Interviewer: The target is a bacterial cupin domain-containing protein: MSHGHVSADWYDQDRDEWVLLVEGGARLSLEGEGEIVLGPGDHLLIPAHVRHRVTWTDPARRTIWLAIHFD

The starting binder is a nanobody, numbered sequentially along its chain: QVQLQESGGGLVQPGGSLRLSCAASGLTDGNLIWSWYRQAPGKERELVATTDSGTGKEQYADSVKGRFTISRDNAKNTVSLQMNSLKPEDTAVYYCNLHIPGGVVHEYYWGQGTQVTVSS

Backbone model:
């Protein structure tokens, strides 16, 4: 369900995910919660089965983030 | 350190063809997810096509299915976009995007873009 769709499909995963944006910028859409903007140092816990997708990354520089999955 | 360079844009008549290329430098071994995006004046950047070097999966926006083909040359770290049956609405700056999905560390890079203009 998560990967492989072109039409900006939502990710839905079995594990909690911690994300930390290190460099650049990103916007995440979480289903039911709208769009969340992340800048360097911002972090977010995405609980298991909360659908989400990256809707934008900063076009002016590279974007680097950490994604840690845990139970 | 990773740099992307697009090429192959230009002016073409409706119904014509172009082939875009994007070369990456500064890469290490690993899985790569290549995408082409485009941006017309006054619009947001939109996804056109993507390919995953690990799975081999290719995906296309509905507006370009059957006309555009994405391809990779892993040995040369390049991705290409063959654009056939071009229409005026395909006019845009085309950008290469590279996602390097490390296990924990994810990196995203953009190229500087190449202009495609379809007009009679």
């Amino acid at each position: 369900m998560s990967h492989g769709h072109v039409s900006a499909d939502w990710y839905d995963q079995d594990r909690d995910e911690w994300v930390l944006l290190v460099e650049g910028g990103a916007r995440l859409s979480l289903e039911g919660e709208g769009e969340i903007v992340l800048g360097p140092g911002d972090h977010l816990l995405i609980p298991a089965h909360v659908r989400h997708r990256v809707t934008w990354t900063d076009p002016a520089r590279r974007t680097i983030w950490l994604a840690i999955h845990f139970d | 350190q990773v740099q992307l360079q697009e090429s192959g844009g230009g002016l073409v008549q409706p119904g014509g063809s172009l082939r875009l290329s994007c070369a990456a430098s500064g890469l290490t071994d690993g899985n790569l997810i290549w995408s082409w995006y485009r941006q017309a004046p006054g619009k947001e950047r939109e996804l056109v096509a993507t390919t995953d070097s690990g799975t081999g999966k290719e995906q296309y926006a509905d507006s370009v299915k059957g006309r555009f083909t994405i391809s990779r040359d892993n040995a040369k770290n390049t991705v290409s976009l063959q654009m056939n049956s071009l229409k005026p609405e395909d006019t845009a700056v085309y950008y290469c995007n590279l996602h390097i999905p490390g296990g924990v560390v994810h990196e995203y890079y953009w190229g500087q873009g190449t202009q495609v203009t379809v007009s009679s």

All structures and binding effects here are computed predictions, not experimental measurements.

The first round makes the binder replacements S53A and G54R. Gain, loss, or wash?

Designer: A predicted wash. Both sit in CDR2, and neither holds a steady target contact before or after, which may be why even a bulky arginine is tolerated. Elsewhere, binder E107 loses touch with target I64. The starting design remains the baseline.

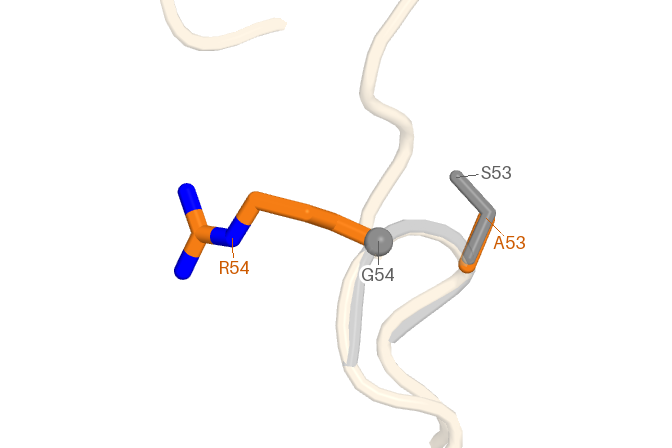
S53A and G54R are shown with the old binder laid onto the new pose, old side chains gray and new ones orange; target residues, blue in close-ups, are too distant to appear. Dashes in these pictures mark polar contacts in a single prediction; a bond that most other predictions lack is treated as absent in the text.

Interviewer: Does K57H with V104I improve binding, or is it a liability?

Designer: Neither; it's predicted to be neutral and isn't kept. Position 57 in CDR2 has no lasting contact either way. In CDR3, isoleucine 104 does what valine does, resting against target L66 and forming a backbone hydrogen bond with target A67.

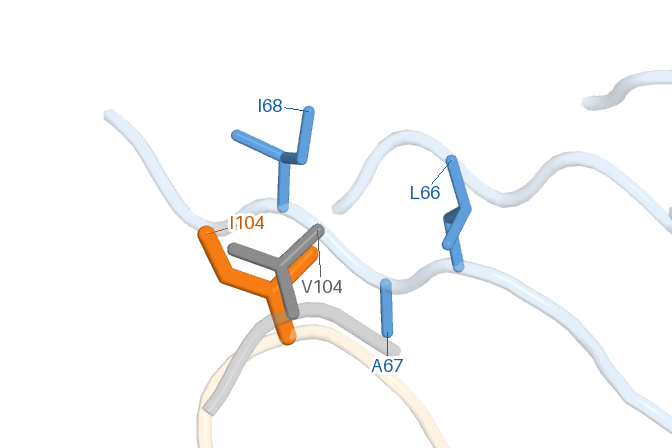
V104I is shown with target L66, A67 and I68.

Interviewer: Do V104E and E107D leave binding intact?

Designer: No, they severely impair predicted binding. In the baseline, these CDR3 residues lie against target L66 and I64, respectively; the variant can't be placed reliably. A charge beside hydrophobic L66 is a plausible cause, but shortening residue 107 could also contribute.

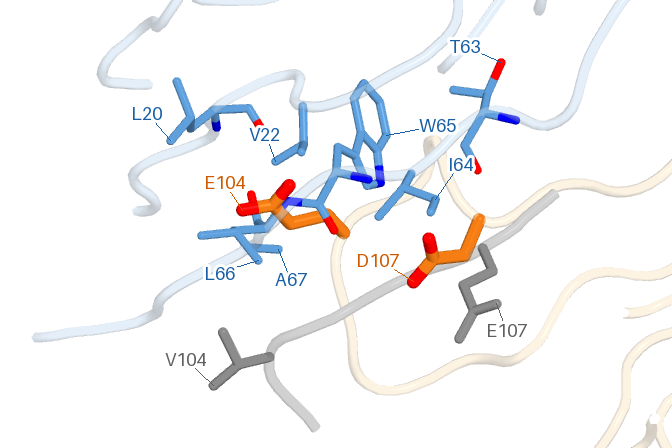
V104E and E107D are laid onto the earlier pose, with target residues including I64, L66 and A67.

Interviewer: Does V104I with Y108S render the binder less effective?

Designer: No, more effective in the predictions, and this becomes the baseline. Position 104 keeps its contacts. At CDR3 position 108, serine gives up tyrosine's packing against target T57 and T63, but retains the backbone bond with T63 and contact with target W65. Binder I33, R45 and H99 now meet target H5, P59 and G4, respectively, while binder E107 leaves target I64. Removing the large ring may let the binder settle differently.

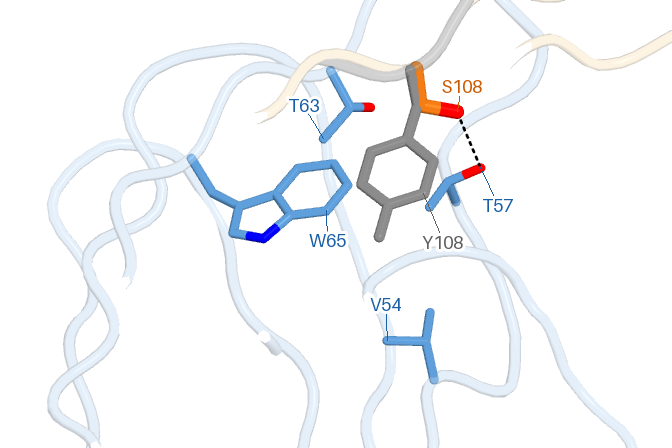
Y108S is shown with target V54, T57, T63 and W65.

Interviewer: Would reverting with I104V bind better or worse than the baseline?

Designer: About the same, as modelled. Both residues touch target L66 and bond to the backbone of target A67. That points to Y108S as the source of the previous gain. I104 stays.

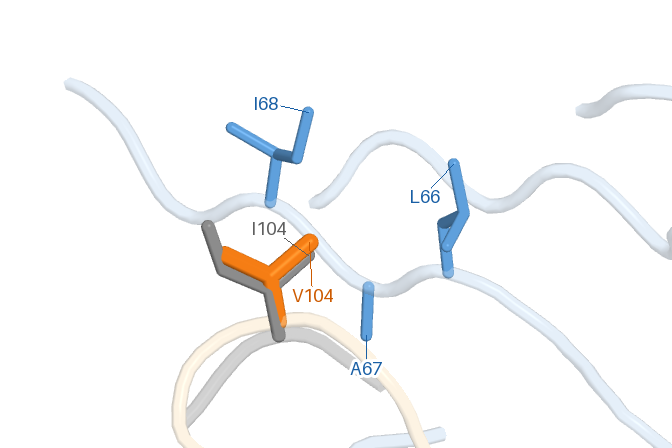
I104V is shown with target L66, A67 and I68.

Interviewer: Quick check on H106G: gain, loss, or wash?

Designer: A large predicted loss. This CDR3 histidine lies against target S2 and W65 and pairs with the W65 backbone. With glycine, no dependable binding arrangement emerges. Glycine can still make backbone bonds, so the likely costs are lost side-chain packing and a floppier chain.

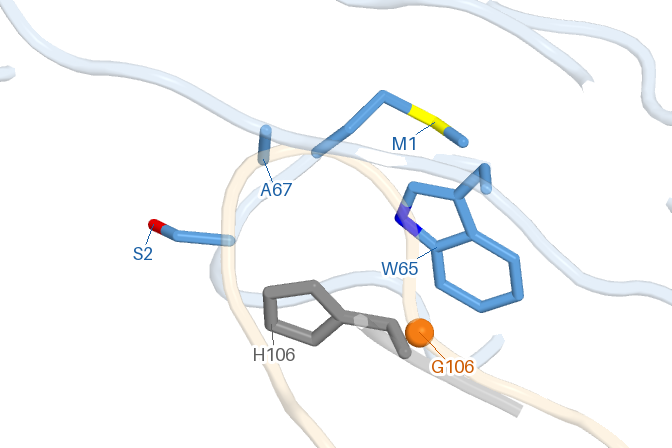
H106G is laid onto the earlier pose beside target M1, S2, W65 and A67.

Interviewer: Does I33N help, or is it a liability?

Designer: Neither, by prediction. This CDR1 position loses its contact with target H5, while binder Y37 gains a hydrogen bond to the backbone of target V6 and binder I104 reaches target I68. The lost contact seems dispensable or compensated. The baseline keeps I33.

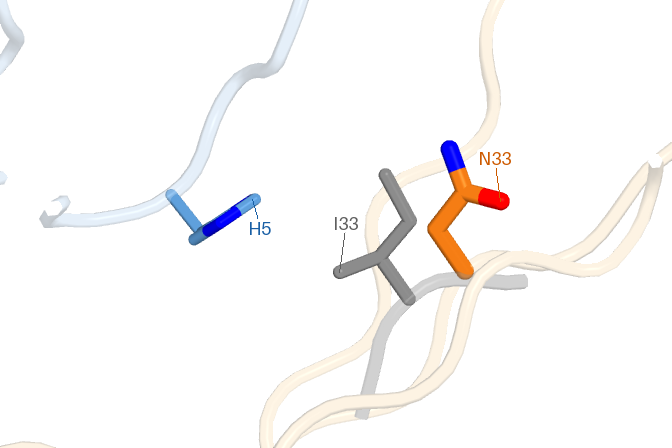
I33N is shown with target H5.

Interviewer: Does I104P leave binding intact?

Designer: No, predicted binding is badly impaired, and the binder's placement becomes uncertain. Isoleucine covers target L66 and pairs with the backbone of target A67. Proline lacks the backbone amide hydrogen and restricts the chain's shape, so it probably disrupts pairing with that strand.

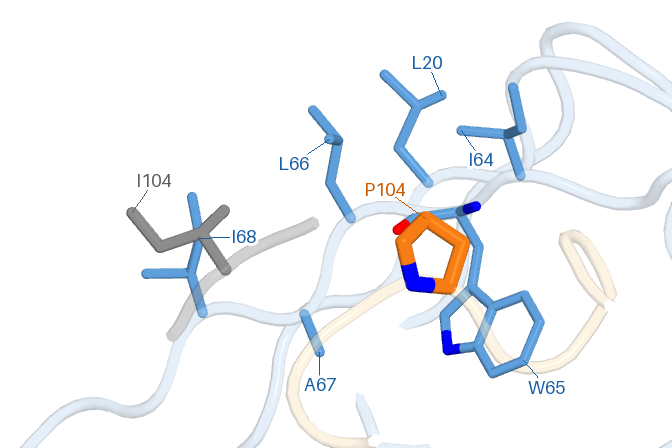
I104P is laid onto the earlier pose, with target residues including L66, A67 and I68.

Interviewer: Do I33H and V105F make the binder less effective?

Designer: Yes, far less effective in the predictions. Yet binder residue 33 still touches target H5, and residue 105 in CDR3 still touches target L66, so the contacts don't explain it. Phenylalanine might be too bulky there, but neither replacement can be blamed alone.

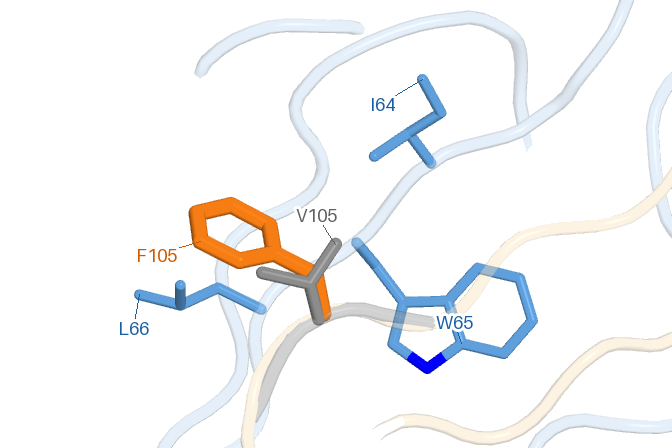
V105F is shown with target I64, W65 and L66.

Interviewer: Would the P101R variant bind better or worse than the baseline?

Designer: Better, as predicted, and it's carried forward. Proline at this CDR3 position has no stable contact, whereas arginine hydrogen-bonds to target H3. Its length and hydrogen-bond donors seem suited to reaching the target's N-terminal loop. Binder Y37 also gains a bond to the backbone of target V6, and binder I104 meets target I68.

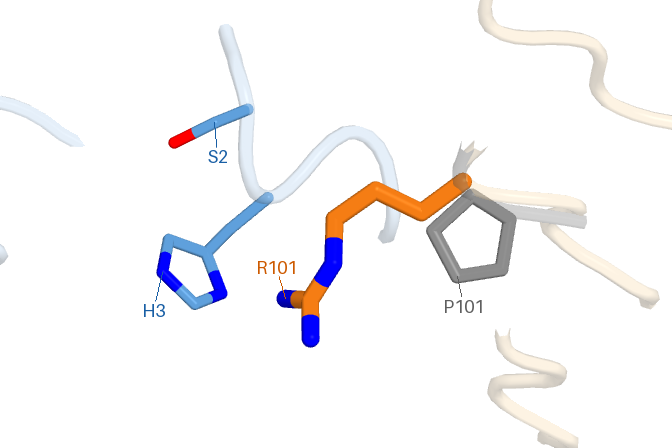
P101R is shown with target S2 and H3.

Interviewer: And S108T: gain, loss, or wash?

Designer: A predicted loss. Threonine keeps the backbone bond with target T63 and the contact with target W65, but the contacts just gained by binder Y37 and I104 disappear. Branching right beside the backbone may shift how the binder sits.

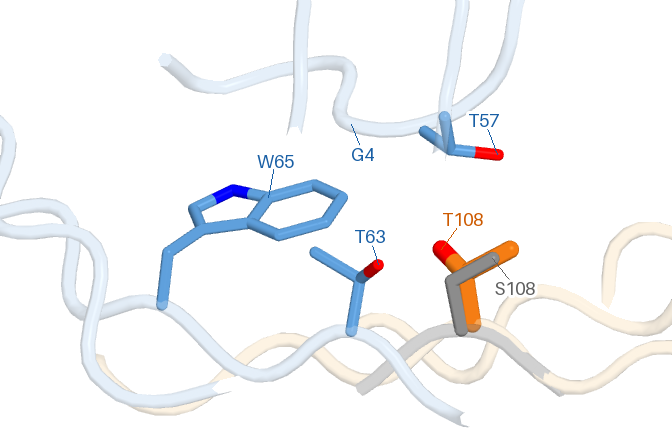
S108T is shown with target G4, T57, T63 and W65.

Interviewer: Does S35D with E107P improve binding, or is it a liability?

Designer: It's a major predicted liability, leaving no trustworthy pose. In the baseline, S35 in CDR1 only grazes target H5, and E107 in CDR3 only brushes target T63, I64 and W65. Proline could distort the paired stretch between binder residues 106 and 108, or aspartate could bring an unwelcome charge. This round can't separate them.

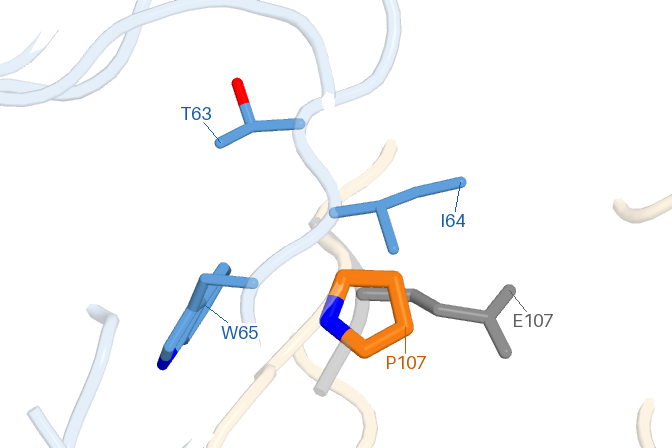
E107P is laid onto the earlier pose beside target T63, I64 and W65.

Interviewer: Does R101L leave binding intact?

Designer: No, it impairs predicted binding. Leucine can't make arginine's side-chain hydrogen bonds, and the link to target H3 goes. Binder Y37 loses its bond to target V6, and binder H99 and H106 lose packing with target G4 and S2. New contacts from binder L47 to target S7 and binder H106 to target A67 apparently don't compensate. R101 stays.

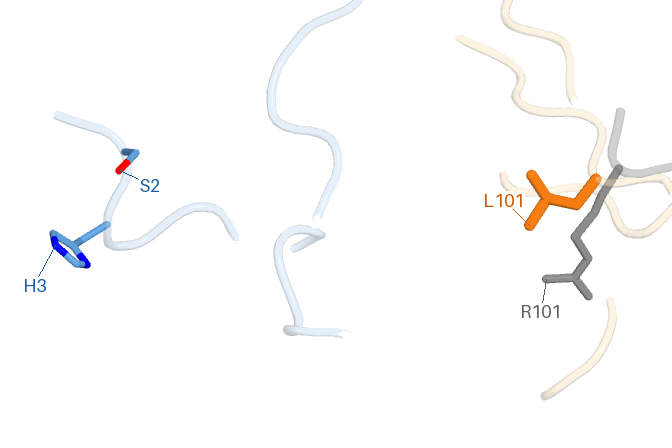
R101L is shown with target S2 and H3.

Interviewer: Does S108L render the binder less effective?

Designer: No, it's predicted to be more effective and becomes the baseline. Leucine keeps serine's contacts with target T63 and W65 and adds packing against target G4 and T57. Binder R101 now leans on target S2 as binder H106 leaves it. Binder I33 loses target H5, and binder Q59 loses a hydrogen bond to target D9. Leucine plausibly fills the space without tyrosine's long, rigid ring or threonine's early branch.

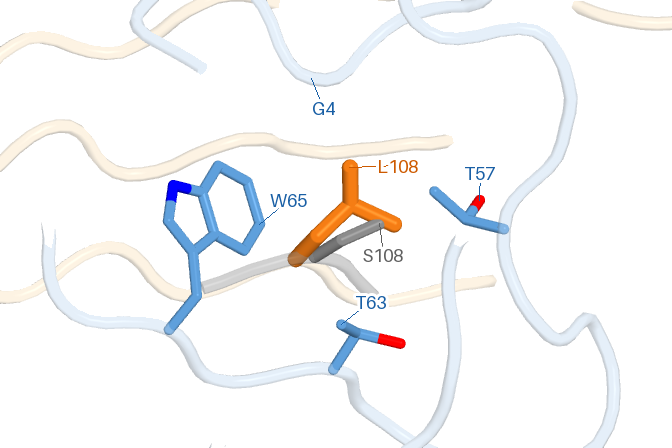
S108L is shown with target G4, T57, T63 and W65.

Interviewer: Would I104V bind better or worse than this baseline?

Designer: About the same again, by prediction. Contact with target L66 and the backbone bond with target A67 persist, so isoleucine's extra carbon seems to matter little. I104 is retained.

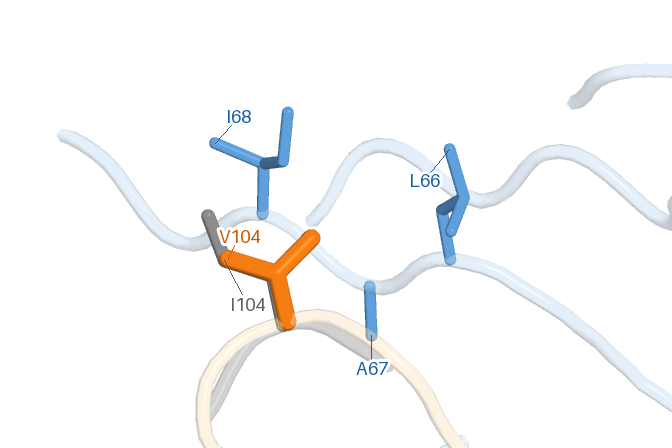
I104V is shown with target L66, A67 and I68.

Interviewer: Quick check on G103V: gain, loss, or wash?

Designer: A computed wash. Either residue at this CDR3 position only skims target A67, so the added side chain appears to find little to grip. G103 stays.

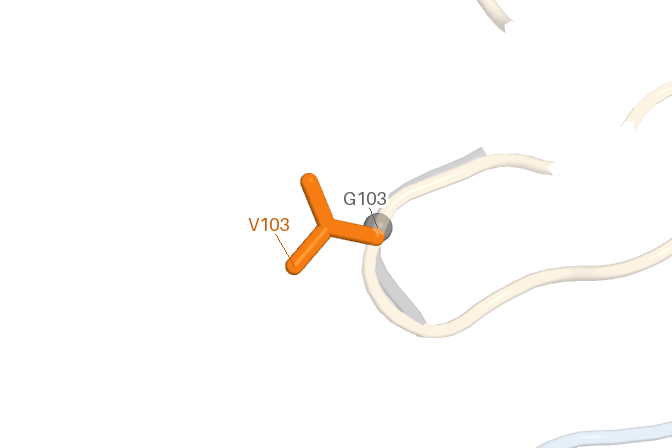
G103V is shown, with no target residue close enough to be drawn.

Interviewer: Which design comes out best overall?

Designer: The one carrying P101R, V104I and Y108L. It's predicted to bind far better than the start, with a confidently modelled interface: QVQLQESGGGLVQPGGSLRLSCAASGLTDGNLIWSWYRQAPGKERELVATTDSGTGKEQYADSVKGRFTISRDNAKNTVSLQMNSLKPEDTAVYYCNLHIRGGIVHELYWGQGTQVTVSS

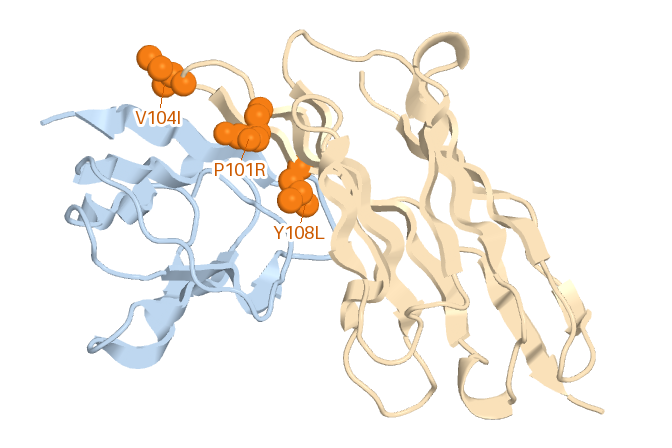
The final complex shows the target in pale blue, the binder in pale orange, and side chains that differ from the start as orange spheres.

Interviewer: What does this target want from a binder?

Designer: The predictions favor a CDR3 that runs alongside the target's strand, with binder residues 104, 106 and 108 making backbone bonds to target A67, W65 and T63. On the binder, they favor valine or isoleucine at 104 and retaining valine at 105, both against target L66, with histidine at 106 against target W65. Leucine does best at 108, followed by serine. Arginine at 101 reaches the target's N-terminal loop, bonding in the final design to the S2 backbone.

Binder Y37, T50 and H99 also hold that loop, while binder Y109 meets target R62 and binder W110 meets target D58 and P59, though no round varies these.

The predictions argue against proline at binder position 104, glycine at 106, leucine at 101, and tyrosine or threonine at 108. They also disfavor V104E with E107D, I33H with V105F, and S35D with E107P, each judged only as a pair.